# Shaping a minibinder for an HTH hxlR-type domain-containing protein

The target, an HTH hxlR-type domain-containing protein: MTLNAKNDKYGCPVCEKIAREEGLMNDVDDTPYCPVEKTLSLIGGKYKALILWRLMEGPMRFSQLARIVTGATPRTLTRQLRELEDDHLVHRHVYAEVPVRVEYSLTPQGESIYPILASMYRWGSGYLKAHGKKVGCAMKPPAGMETEEEDEAAAA

The starting binder, a helical design of 89 residues: SKLSPDTEELIAIIKQLQEEHGDPPELIVMIIIDVIEIFIKRFIERGDEKQVKKFKKLLKKAKKILEEYEDDDEKLKEGIDELIEFLKQ

Predicted complex (target, then binder):
Amino acid sequence: MTLNAKNDKYGCPVCEKIAREEGLMNDVDDTPYCPVEKTLSLIGGKYKALILWRLMEGPMRFSQLARIVTGATPRTLTRQLRELEDDHLVHRHVYAEVPVRVEYSLTPQGESIYPILASMYRWGSGYLKAHGKKVGCAMKPPAGMETEEEDEAAAA
Amino acid sequence: SKLSPDTEELIAIIKQLQEEHGDPPELIVMIIIDVIEIFIKRFIERGDEKQVKKFKKLLKKAKKILEEYEDDDEKLKEGIDELIEFLKQ
Repeated sequence: MTLNAKNDKYGCPVCEKIAREEGLMNDVDDTPYCPVEKTLSLIGGKYKALILWRLMEGPMRFSQLARIVTGATPRTLTRQLRELEDDHLVHRHVYAEVPVRVEYSLTPQGESIYPILASMYRWGSGYLKAHGKKVGCAMKPPAGMETEEEDEAAAA
Repeated sequence: SKLSPDTEELIAIIKQLQEEHGDPPELIVMIIIDVIEIFIKRFIERGDEKQVKKFKKLLKKAKKILEEYEDDDEKLKEGIDELIEFLKQ
């Protein structure tokens, strides 16, 4: 008798083992993931960190994001946003009216990435300064950093 | 057959989305899917089972268009026209 009878798919432990081994029973992906590698895959790439950072300030329309992410084509931006939605970090809210209104916002899980991005900004800023480089980024400095880092204002 | 006010509203939304510059067809289909889901919720709350059934078929069609043609702007545009034609039936 199996103690895992809550999932009754095959009802026979031997049959379930065979189905799993043959790939017939693939409702759940139990492949282990490295947490750091997973986090990098979620926020990595050219634009996702910037999108998430700017959405910390509140909901934005596609056109507002397009002005921020100036190096991305509309197709690329759409794909980045779709991936962020699929990863449950961003929500697209549609107001069914004429004309339709569409806003992107962070999910609670997307908001929880703030400390990671803030730490990356702080570390990266220190790295740049240590190597004689100016900080220039469309991301605003994290809360609590000194305002004398004027280069972000010039990057606009 | 005859177009309900809800069907006319959705067609107007889709046509307005088609007229906007700069929005990729993939995004337009994604927005259409969201709007269809909003309409289905309205029909469920009203108890309009006929419209729920029709719009669930429309939703399935829209999702299939997105999955099959996400890399093909011209096919996505054709798919949007097909959604309008389905609504007019």

The site on the target has a helical part, where F62, P74 and T78 lie near the positively charged R75, R79 and R82. It continues across strands carrying R92, V94, V102 and Y104, and into the loop from A96 to V100. All structures and outcomes here are computed predictions, with no experiment behind them.

## The target's loop and strands

Problem: I13, in the binder's first helix, rests against target A96, V98 and V100. What does I13→Y do?

Solution: It is expected to hurt. The mutant has no reliable placement on the target, so we can only infer that the ring is too bulky for this loop.

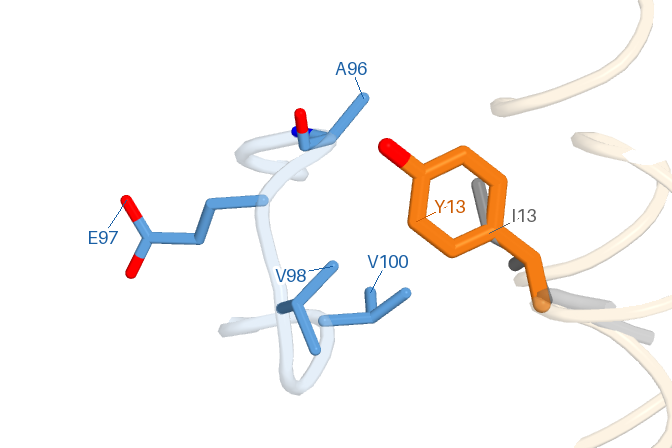
I13→Y near target A96, E97, V98 and V100, with the old side chain gray, the new one orange and target residues blue. These views use one predicted model apiece and draw its polar contacts as dashes; the description keeps to bonds found in a majority of the models.

Problem: Binder I38, in the second helix, touches target A96. How does I38→W fare?

Solution: This change is expected to hurt, and no convincing complex emerges. Tryptophan may need more room than the loop allows.

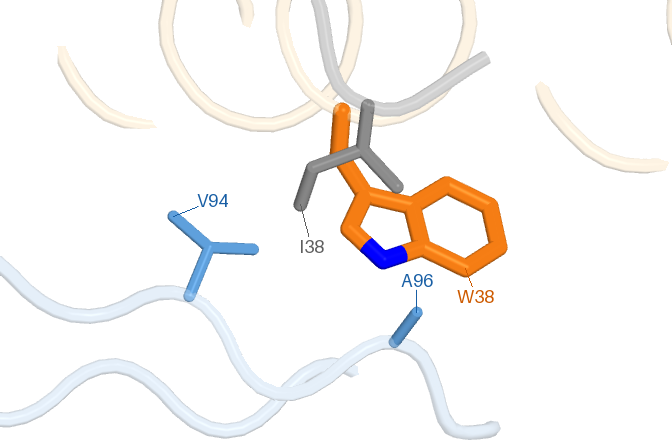
I38→W beside target V94 and A96.

Problem: Also in the second helix, binder D34 forms a salt bridge with target R92 and touches V94. What follows from D34→Y?

Solution: We expect it to hurt. The binder's position becomes uncertain, plausibly because tyrosine adds bulk and removes the charge that pairs with arginine.

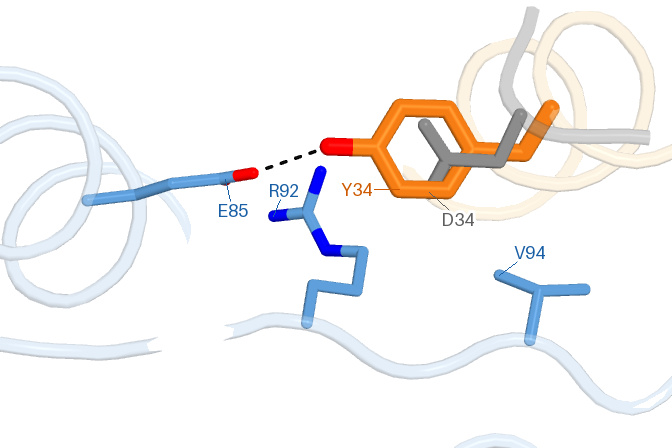
D34→Y with target E85, R92 and V94.

Problem: Binder I31, a turn earlier, lies against target V94 and V102. What about I31→Q?

Solution: Glutamine is expected to hurt, leaving no dependable model of the complex. A polar amide probably suits these valines poorly, since their side chains cannot hydrogen-bond.

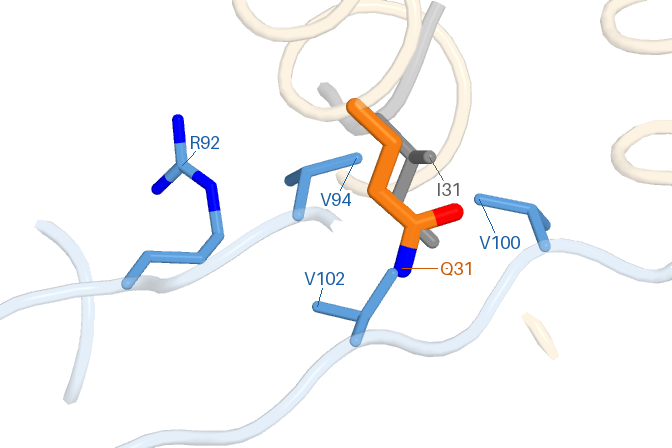
I31→Q among target R92, V94, V100 and V102.

Problem: Now I31→E comes with R42→I, farther along the helix, where the binder's arginine only grazes target A96. What does the pair do?

Solution: Together they are expected to hurt, and the binder cannot be placed with confidence. Burying a charge against valines is a likely cost, though neither change is tested alone.

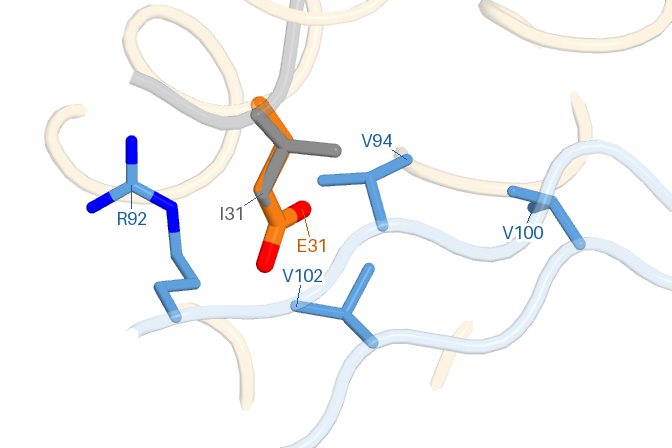
I31→E among target R92, V94, V100 and V102.

## Both flanks of the site

Problem: L66, in the binder's third helix, leans on target R82. Does L66→S matter?

Solution: It is expected to make little difference. Serine keeps no lasting contact, binder E26 loses target T78 and its salt bridge to R82, and binder I31 loses target V94. These losses do not explain the even result, and L66 stays.

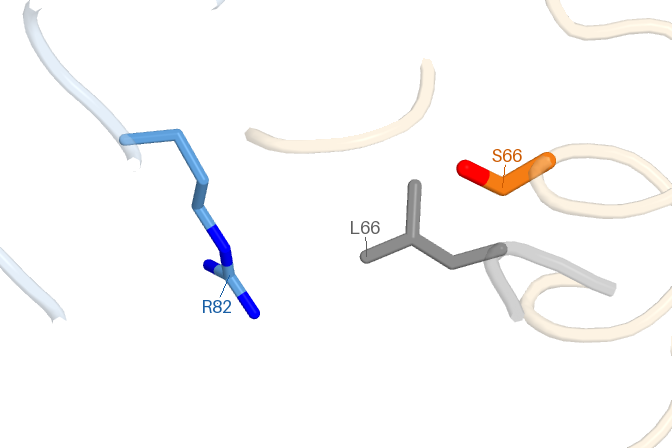
L66→S beside target R82.

Problem: E9, in the binder's first helix, just brushes target A96. What comes of shortening it with E9→D?

Solution: This is expected to help, and the mutant becomes the best design so far. D9 settles against target V98 and binder V35 meets target A96, although binder I31 loses target V94. The shorter side chain may let the loop sit more snugly.

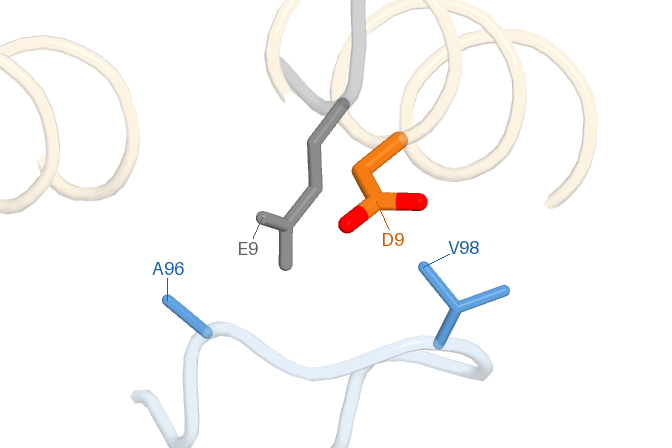
E9→D with target A96 and V98.

Problem: Q16, in the binder's first helix, touches target P99 and V100 and hydrogen-bonds to the V100 backbone. Binder I31 touches target V102. What happens with Q16→N and I31→R?

Solution: The pair is expected to hurt badly, and yields no trustworthy arrangement. Asparagine may fall short of the backbone, and arginine brings charge to a hydrophobic patch, but their shares cannot be separated.

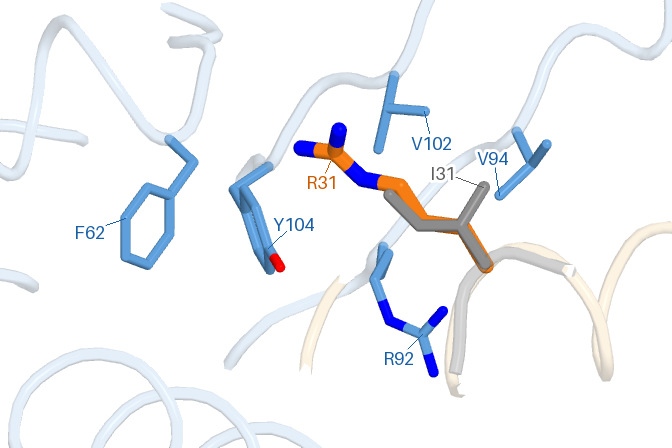
I31→R with target F62, R92, V94, V102 and Y104.

Problem: Binder V35, in the second helix, now sits against target A96. Where does V35→Y lead?

Solution: Tyrosine is expected to hurt a great deal. It reaches target V94 and hydrogen-bonds to the Y95 backbone, while the backbone of binder D71 bonds to target R75. Yet binder D9, I13 and I38 lose target V98, E97 and A96 respectively, suggesting that the ring pushes the loop away.

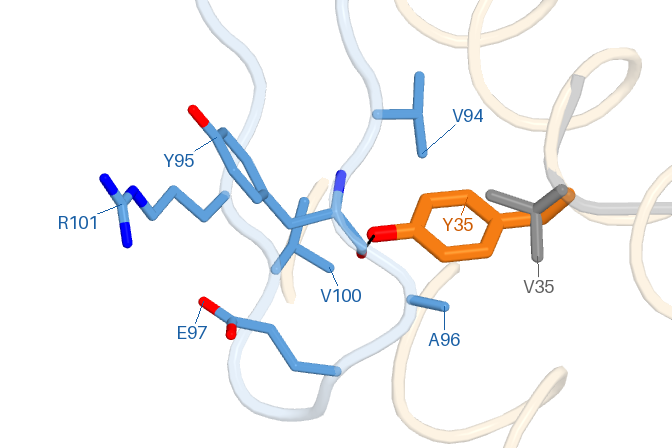
V35→Y with target V94, Y95, A96, E97, V100 and R101.

Problem: E70, in a binder loop, hydrogen-bonds through its backbone to target R75 and R79. What does the charge reversal E70→K do?

Solution: We expect essentially no effect, and E70 is retained. Lysine keeps the bond to target R79, perhaps because a backbone bond needs no particular side-chain charge.

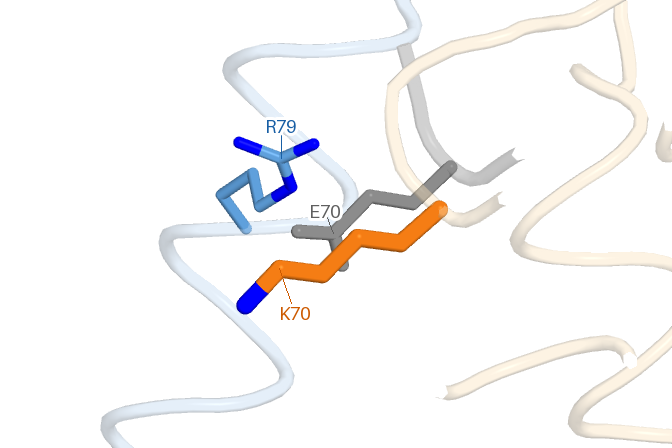
E70→K beside target R79.

## Along the binder's second helix

Problem: Binder M30 lies against target R82 and R92. How does M30→L compare?

Solution: Leucine is expected to help, and joins D9 in the best design so far. It touches only target R82, so the contacts do not explain the gain. Its lower flexibility may contribute.

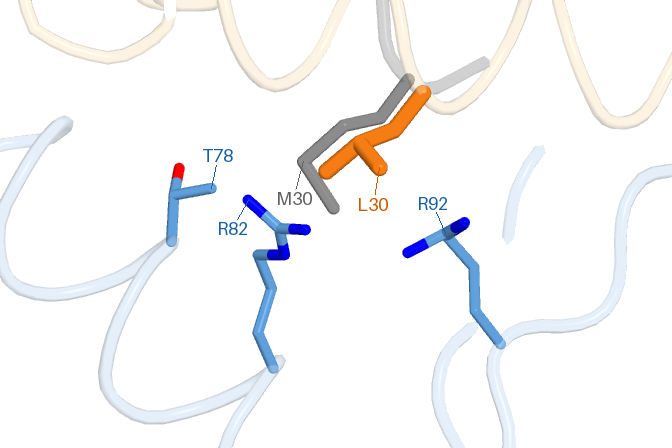
M30→L with target T78, R82 and R92.

Problem: Binder L30 rests on target R82, and binder F39 skims target A96. What do L30→M and F39→I do together?

Solution: The combination is expected to hurt. M30 regains target R92 and binder L66 meets target R82, but I39 holds no contact. Binder E26 and I38 stop packing against target R79 and V94 respectively, and binder R42 loses a hydrogen bond to target A96. Undoing the previous change probably costs something, while the part played by I39 is unresolved.

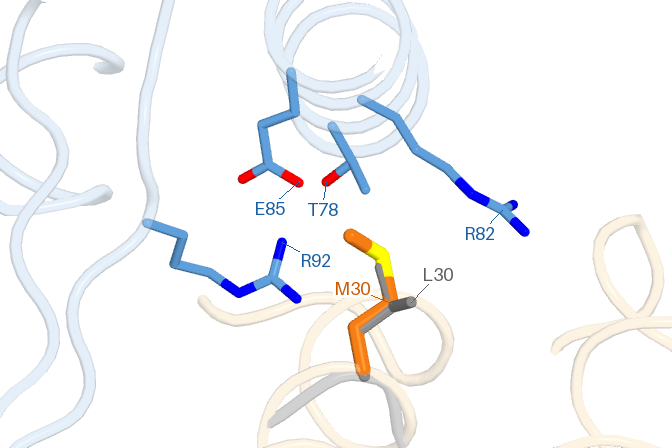
L30→M with target T78, R82, E85 and R92.

Problem: In the best design so far, binder R42 hydrogen-bonds to the backbone of target A96. What about R42→E?

Solution: We expect this to hurt severely. E42 has no stable partner and binder D9 loses target V98, although the backbone of binder L30 bonds to target R92 and binder L66 meets target R82. The likely reason is that glutamate cannot donate a hydrogen bond to a backbone carbonyl.

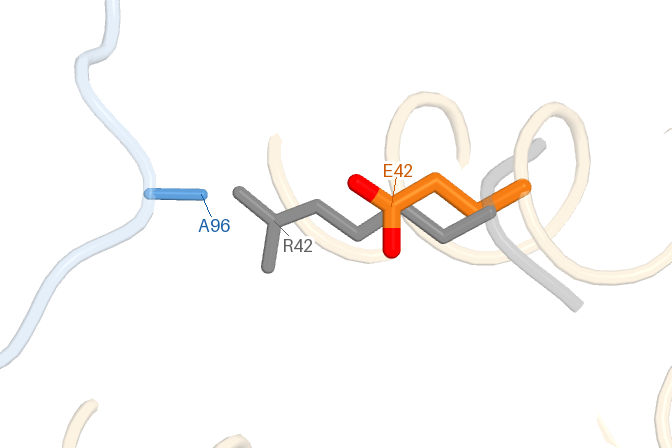
R42→E beside target A96.

Problem: Binder L27 presses against target F62. What results from L27→S?

Solution: Serine is expected to hurt. It only grazes target F62, T78 and Y104, while binder D23 meets F62 and the backbone of binder L30 bonds to target R92. A small polar side chain probably covers the aromatic ring too poorly.

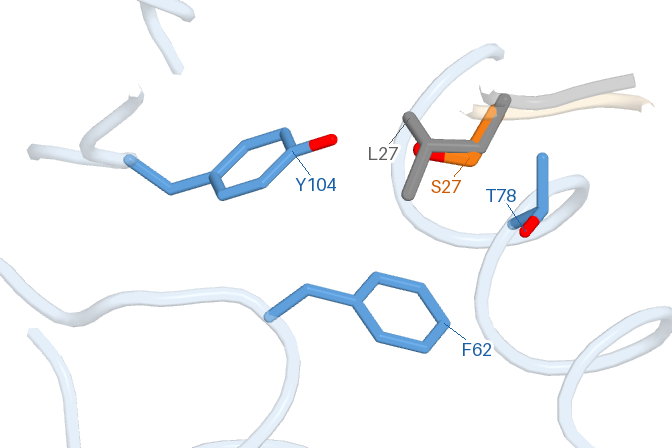
L27→S with target F62, T78 and Y104.

## The binder's loops

Problem: Binder E70 now makes a backbone hydrogen bond to target R79 and a salt bridge with R82. What does E70→D do?

Solution: The change is expected to hurt. Aspartate keeps no consistent contact with the target. Since lysine is tolerated here, length may matter more than charge.

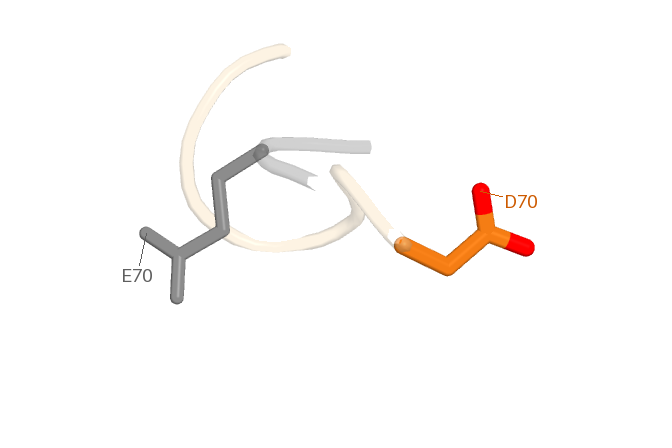
E70→D, with the old binder laid onto the new pose and no target residue near enough to draw.

Problem: Binder D23, in a loop, lightly touches target F62, and binder V35 sits against target A96. How do D23→L and V35→A fare?

Solution: They are expected to help, and both enter the best design so far. L23 lies against target F62, A35 merely brushes target V94 and A96, and binder I13 trades target V98 for A96. Covering the ring and easing crowding at the loop are both plausible, but neither change can be credited alone.

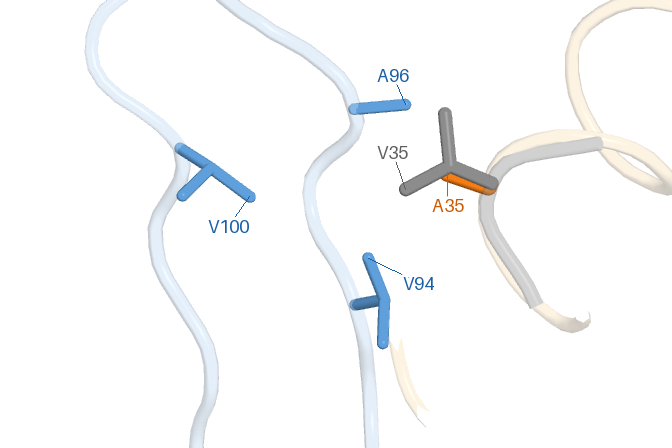
V35→A with target V94, A96 and V100.

Problem: Next in that binder loop, P24 touches target F62 and P74. What follows from P24→E?

Solution: Glutamate is expected to hurt. It touches target P74 and forms a salt bridge with R75, but leaves F62, and binder E26 and E70 lose their hold on target R79. The new charge pair seems to displace more useful contacts.

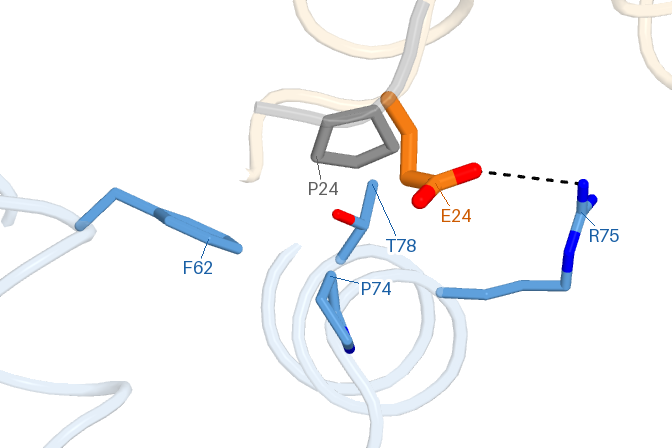
P24→E with target F62, P74, R75 and T78.

## The whole interface

The best design overall carries E9→D, D23→L, M30→L and V35→A. Its interface is modelled with confidence and is predicted to be far better than the starting one.

Its sequence: SKLSPDTEDLIAIIKQLQEEHGLPPELIVLIIIDAIEIFIKRFIERGDEKQVKKFKKLLKKAKKILEEYEDDDEKLKEGIDELIEFLKQ

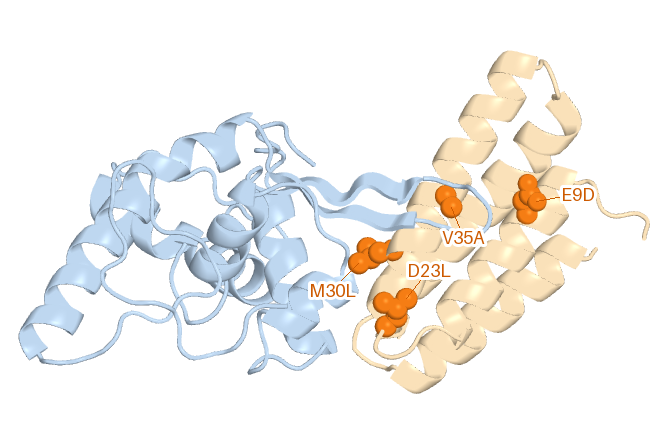
The final complex, with the target pale blue, the binder pale orange and side chains that differ from the start as orange spheres.

What does this target want? At its loop and strands, the predictions favor moderately sized hydrophobic side chains, as at binder I13, I31 and I38, with a short acid at position 9 and a small residue at 35. Polar anchors surround them: binder Q16 and R42 bond to the loop's backbone, and binder D34 pairs with target R92.

At the target's helices, they favor nonpolar cover for F62 from binder L23, P24 and L27, and leucine at binder position 30 against target R82. The acidic binder residues E26, D71 and D73 meet the target's arginines, while binder position 70 appears to need length more than charge.

The predictions argue against large aromatics at binder positions 13, 34, 35 and 38, polar residues at 27 and 31, and glutamate at 24 or 42.